# Nanobody mutations against a DUF2383 domain-containing protein

The target is a DUF2383 domain-containing protein from Alphaproteobacteria.

Target sequence: MSNQSYTPDTAAADALETLHDRTVDVLAGFDTMVEKAEPEFLPLARRFQELHRRQSSEIAALLSVAGRSPGDDGTFMSTVNRAVVSLRAIFDKIDEDVIQQIESGEQNVIDAFDEAIAQPQPPEVATKLSELRQELVRLLEEARAATS

Starting nanobody binder, numbered sequentially along the chain: QVQLQESGGGLVMTGGSLRLSCAVSGRSIGRYIIAWFRQAPGKEREFVSGMMWVFGLSYSADSVKDRFTISRDKTKNTVYLQMNSLKPEDTAVYYCAALRYTARTTDLAAEEFQYWGQGTQVTVSS

Co-folded model of the target and the binder:
């Protein structure tokens, strides 16, 4: 997108905000998973974490060009430090269902991509959203194949 | 930033079942752990079951893990607590609570939860 802002359709800009929120939701979950997960799931969790760090930044840039603030929750929080005893208990059950849990969380992001793409976005924005969506879908497909 | 409303409490016989509902409204429910607590008369609130909304990962206290199941309906933004094989000891006010977790969150103690519903009474009779 160019460095100039434009006057976006309200629904299109709202859909970008929602997409950013959904991306930050899963990023926060992967940040926690990377801190707590067993070693066998760590490489997978890092791939999703790194993808969503980049995608949240790119979506925030699209929001800025649309004249919207990406919100306070759009800040990436890579400096997570500390031991969490009872919160770890939630992650003790990630063995058999981890891919299904990831897919369930990521479906919210895919739905938000689809909603944003369905709105009257500038052509360069629509193209970028489709590319980002495709990257996420490919990663999910790779994750599913690796655990089957 | 979130509002919570419980429903589904009532009177049930020992061995019976109830399903509690917690309707969650507000922004970014995916940043939250949604949990059920209970408080019997004269006792402290105790953790029953909780779920990290974004991934649906859950944990239930050892005292109930074989009888209670937490679940969600993503289309209704609602968390459920299915309570089976109920005992008189399960009699309490059940609260739904929300915690916007960070990496600094250490446990699922009631003091960590920022938002609370008004509670729903569950009474298990002999």

All structures and outcomes here are model-based predictions, untested by experiment.

## The CDR1 and CDR2 face

Following I33V/F55L, the complex shows impaired predicted binding. The binder's Ile33 (CDR1) rests on target Ile90, and its Phe55 (CDR2) covers target Gly29, Phe30, Met33, Ile102 and Gly105. The variant has no reliable pose. Both replacements are smaller and may leave hydrophobic surface uncovered, but their effects cannot be separated.

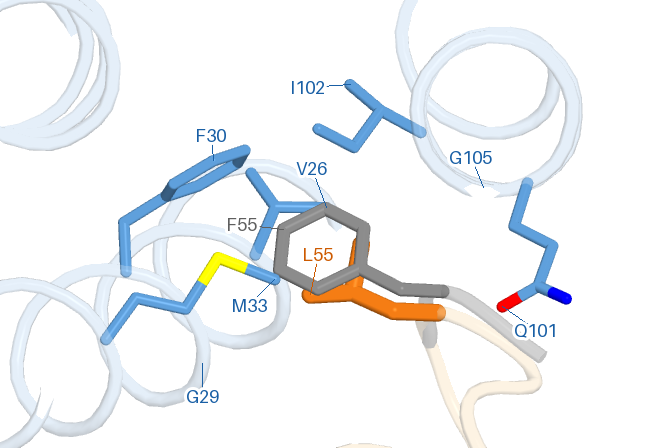
F55L near target Gly29, Phe30, Met33 and Ile102, with the old side chain gray, the new one orange and the target blue. These views use one predicted model apiece and draw its polar contacts as dashes; the discussion ignores those that don't recur across predictions.

R31F amounts to a downgrade in predicted binding. Arg31 in CDR1 lies against target Asp25 and Ala28, and the variant cannot be placed with confidence. A rigid, uncharged ring probably suits the neighboring aspartate less than a flexible cation does. The starting design is retained.

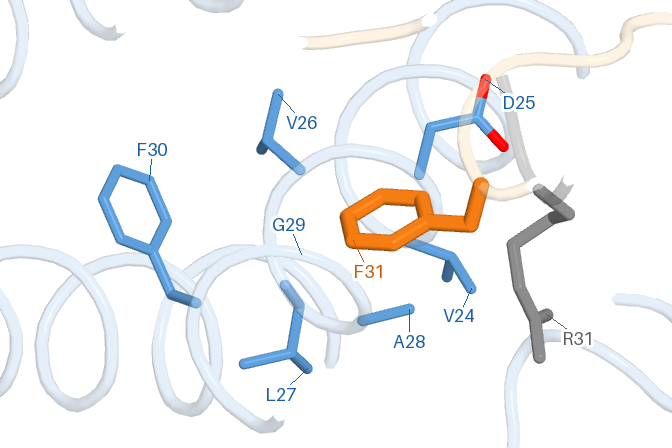
R31F, laid onto the earlier pose, near target Val24, Asp25 and Ala28.

## CDR3 and the neighboring loops

The T106N/D107E variant is predicted to engage the target more strongly than the starting design, and it becomes the best design so far. In CDR3, Thr106 grazes target Ala83, Ser86 and Leu87, and Asp107 grazes Val84. Their replacements also touch only lightly, Asn106 at target Val85 and Ser86, and Glu107 at Ser86. These contacts do not explain the gain, although binder Ile33 newly packs against target Leu87.

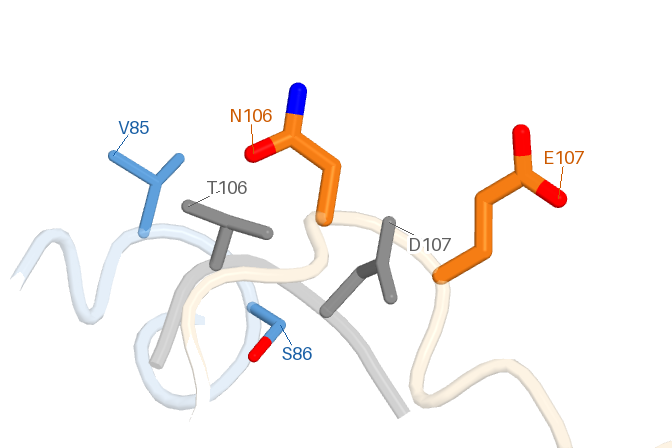
T106N/D107E, with the old binder laid onto the new pose, beside target Val85 and Ser86.

With M52I/F55H installed, the binder is expected to be far inferior and has no dependable pose. Met52 in CDR2 sits against target Thr32 and Phe91, where a branched isoleucine may fit poorly. Histidine at 55 brings a smaller, polar ring to the hydrophobic patch around target Phe30. Either could be responsible.

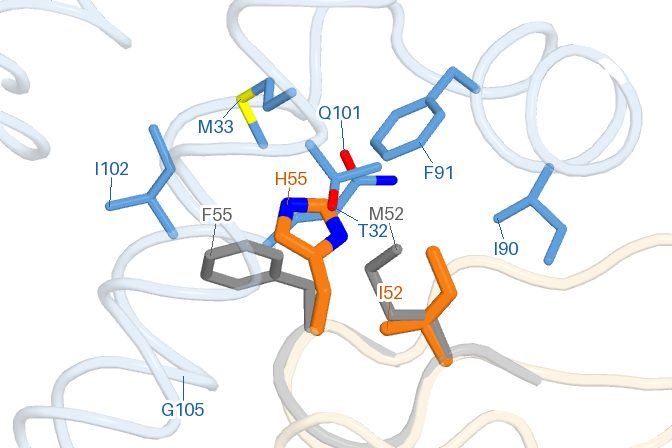
M52I/F55H, laid onto the earlier pose, near target Thr32, Met33, Phe91 and Ile102.

Versus the best design so far, R31I is predicted to bind worse. Arg31 now lies along target Val24, Asp25 and Ala28, while the variant's placement is uncertain. As with phenylalanine, hydrophobicity alone appears not to replace arginine's reach and charge.

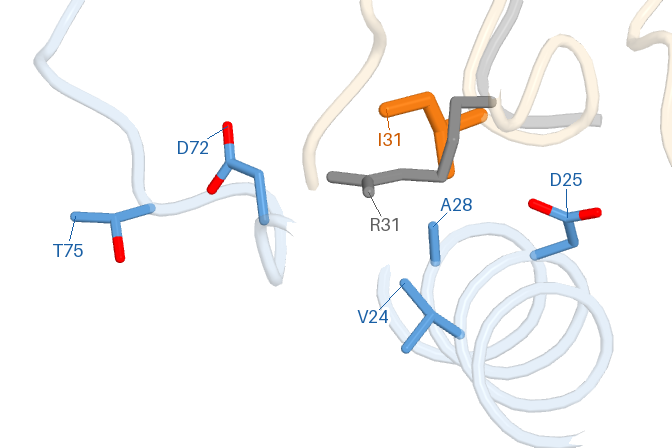
R31I near target Val24, Asp25 and Ala28.

The computed outcome of R31Q/L108M is a loss of binding, with no trustworthy pose. Glutamine keeps position 31 polar beside target Asp25 but removes its charge. Methionine replaces a CDR3 leucine that packs against target Leu87, and its more flexible chain may fit less snugly. The trial isolates neither effect.

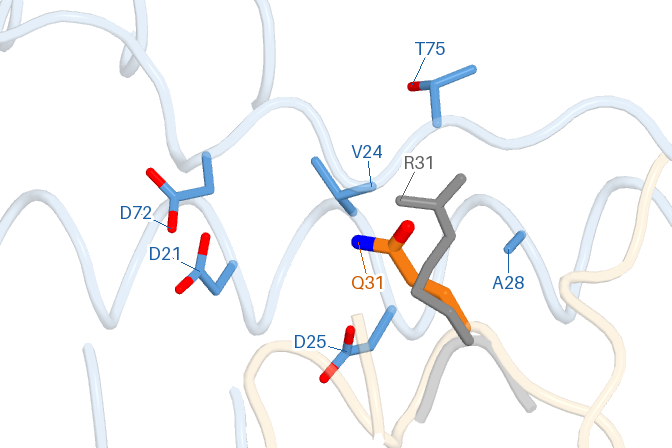
R31Q near target Val24, Asp25 and Ala28.

Following L57Q/Y101V, modelled binding is severely impaired and the pose is unresolved. Leu57 in CDR2 contacts target Ile90, Phe91 and Gln101, and Tyr101 in CDR3 covers target Ala28 and Gly29. An amide in a largely nonpolar site and the loss of a broad ring over small helix residues are both plausible causes.

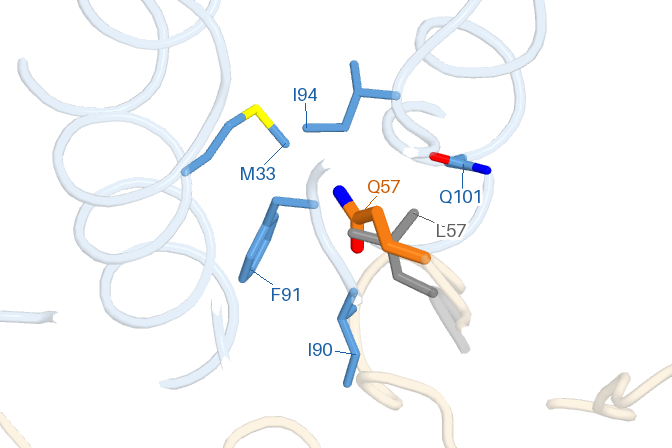
L57Q near target Ile90, Phe91 and Gln101.

## The acidic helix and surrounding contacts

R27Y is a predicted downgrade to binding. Arg27 in CDR1 forms a salt bridge with target Asp21, which neutral tyrosine cannot reproduce. The variant has no well-defined pose, consistent with this charge pair helping to anchor the loop.

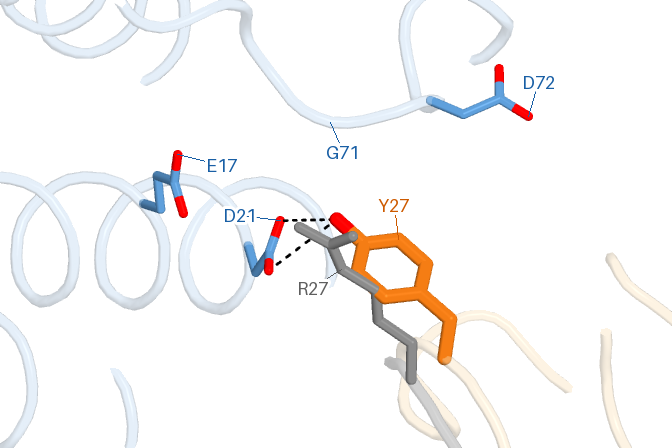
R27Y near target Glu17 and Asp21.

The R31H/F55S variant is expected to engage the target far less strongly than the best design so far. It cannot be positioned reliably. Histidine is shorter than arginine and mostly neutral beside target Asp25, while serine removes the ring that covers target Gly29, Phe30 and Met33. Both changes may contribute.

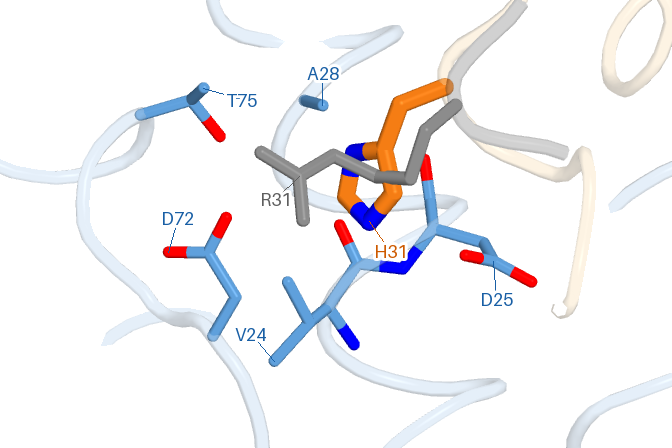
R31H, laid onto the earlier pose, near target Val24, Asp25 and Ala28.

With V54I/T102S installed, the binder is predicted to be about equivalent, and the pair is not carried forward. In CDR2, Val54 contacts target Asp25 and Val26, whereas Ile54 contacts Val26 and Gly105. In CDR3, Thr102 skims target Thr75, whereas Ser102 skims Thr32 and Leu87. These conservative mutations seem to exchange contacts of similar value.

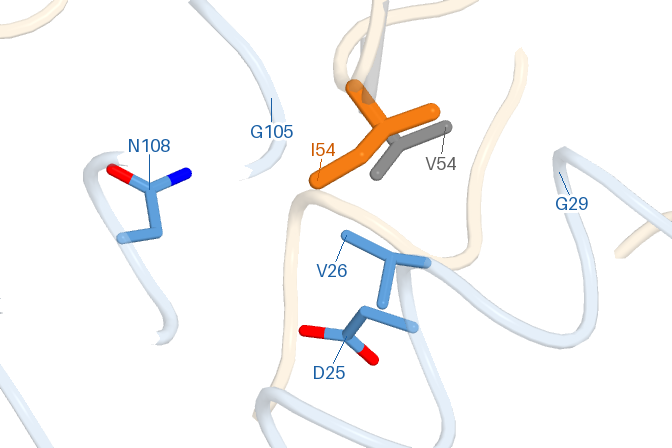
V54I near target Asp25, Val26 and Gly105.

Versus the best design so far, S28G/L108V binds much worse in the prediction and yields no credible pose. Ser28 in CDR1 only brushes target Asp21, Arg22 and Asp25, but glycine could loosen the loop. Valine at 108 may be too short to preserve the packing against target Leu87. Their shares of the loss are unknown.

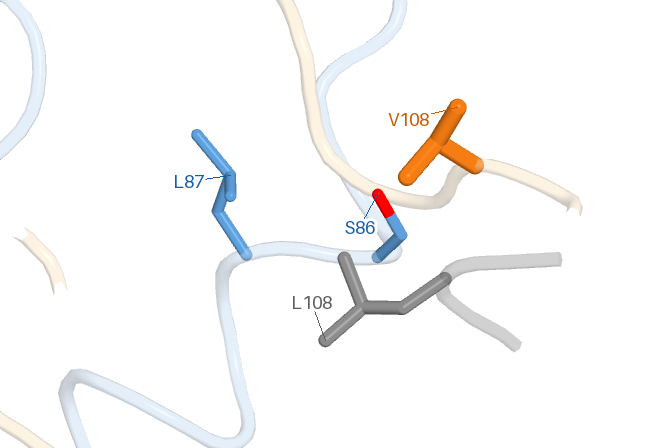
L108V, laid onto the earlier pose, beside target Ser86 and Leu87.

## The hydrophobic patch under CDR2

The predicted outcome of F55W is a gain in binding, and the mutation is carried forward. Tryptophan keeps phenylalanine's contacts with target Gly29, Phe30, Met33 and Ile102, though not Gly105. Binder Leu57 shifts from target Gln101 to Val98. In the binder framework, Arg72 moves its hydrogen bond from target Ser104 to Gln101, and Lys74 loses its bond to the Ser104 backbone. The larger ring may fill the space over target Gly29 more completely. This fits the poorer results with leucine, histidine and serine, although each of those came with a second mutation.

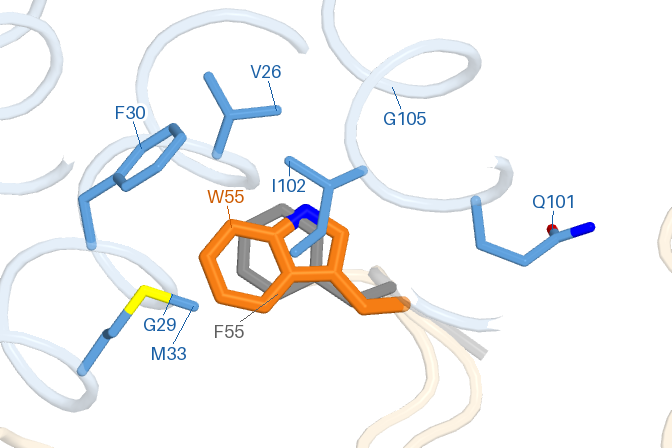
F55W near target Gly29, Phe30, Met33 and Ile102.

Following L57F, the complex shows weaker predicted binding. Leu57 contacts target Ile90, Phe91 and Val98, while Phe57 contacts Phe91, Ile94 and Gln101. Binder Tyr59 and Gln114 gain contacts with target Lys93 and Phe76, respectively, but binder Arg72 loses its hydrogen bond to Gln101. The site seems to suit a compact aliphatic side chain better than a ring.

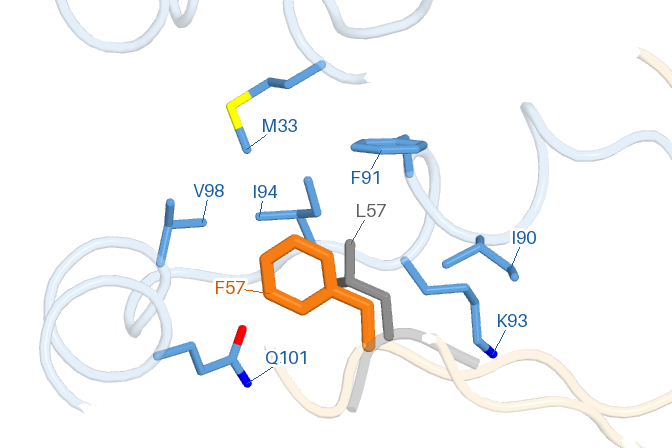
L57F near target Ile90, Phe91, Ile94, Val98 and Gln101.

## Loop contacts around Asp25 and Met77–Val84 of the target

R104Y represents a downgrade in modelled binding. Arg104 in CDR3 packs against target Met77, whereas tyrosine makes only a glancing contact with target Lys36. The stiffer side chain apparently cannot follow arginine's path to the methionine.

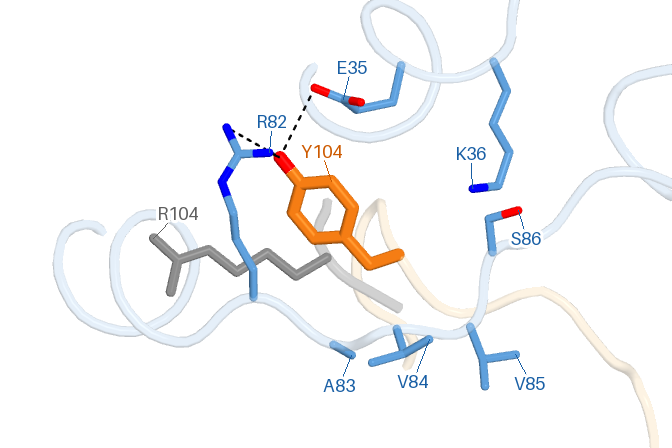
R104Y near target Glu35 and Lys36.

The G30E/V54Y variant is predicted to engage the target much less strongly than the best design so far, with no convincing pose. Gly30 in CDR1 lies at the edge of target Asp25, so glutamate could introduce charge repulsion. Tyrosine may be too bulky where Val54 meets target Asp25 and Val26, given that isoleucine was tolerated. Neither mutation is tested alone.

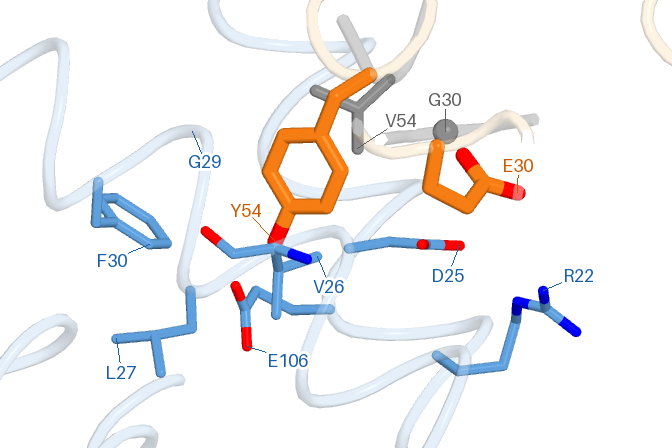
G30E/V54Y, laid onto the earlier pose, near target Asp25, Val26 and Gly29.

With E107Q/E112L installed, the binder is expected to be superior, and both CDR3 mutations are kept. Glu107 only skirts target Ala83 through Leu87, whereas Gln107 packs against Thr79 and Val84 and hydrogen-bonds to the Val80 backbone. Leu112 replaces glutamate's hydrogen bond to target Ser78 with a packing contact, and binder Ala109 gains contact with target Val80. Removing two charges may let CDR3 settle against this largely uncharged loop, but neither mutation can be credited separately.

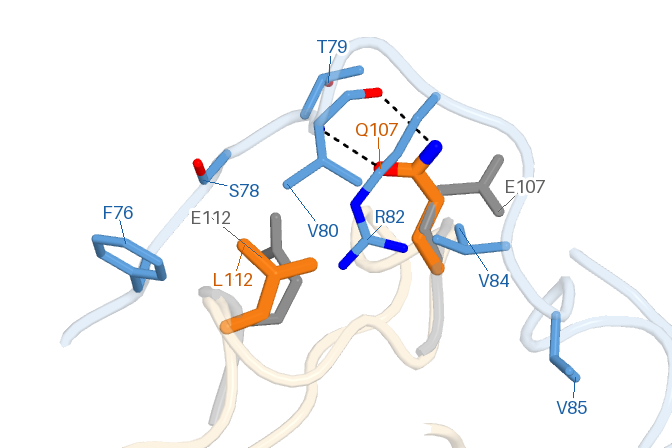
E107Q/E112L near target Ser78, Thr79, Val80 and Val84.

## The whole interface

The best design overall carries F55W/T106N/D107Q/E112L relative to the start. Its predicted binding is far better, and its modelled interface is moderately confident.

Final sequence: QVQLQESGGGLVMTGGSLRLSCAVSGRSIGRYIIAWFRQAPGKEREFVSGMMWVWGLSYSADSVKDRFTISRDKTKNTVYLQMNSLKPEDTAVYYCAALRYTARTNQLAAELFQYWGQGTQVTVSS

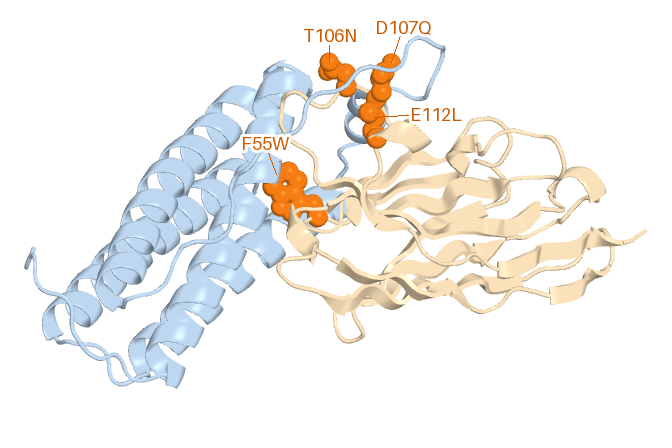
The final complex, with the target pale blue, the binder pale orange and the side chains that differ from the start as orange spheres.

The predictions favor a large aromatic at binder position 55, with tryptophan the best of those tried, over target Gly29, Phe30, Met33 and Ile102. Around it they favor leucine at 57 against target Ile90, Phe91, Ile94 and Val98, and valine or isoleucine at 54. Ile33, Met52, Tyr101 and Leu108 of the binder supply further packing and appear worth retaining, although each was changed only in a pair.

In CDR1, the predictions favor arginine at 27, paired with target Asp21, and at 31, along the same acidic helix. In CDR3, they favor Arg104 against target Met77 and the uncharged combination of Gln107 and Leu112 along target Ser78 to Val84. Binder Asn106 ends up hydrogen-bonded to target Lys36 and the Leu87 backbone.

The clearest changes to avoid are aromatic replacements at binder positions 27, 31, 57 and 104, and isoleucine at 31. Paired trials also argue, less directly, against small or polar side chains in the hydrophobic contacts, a bulky ring at 54 and added negative charge beside target Asp25.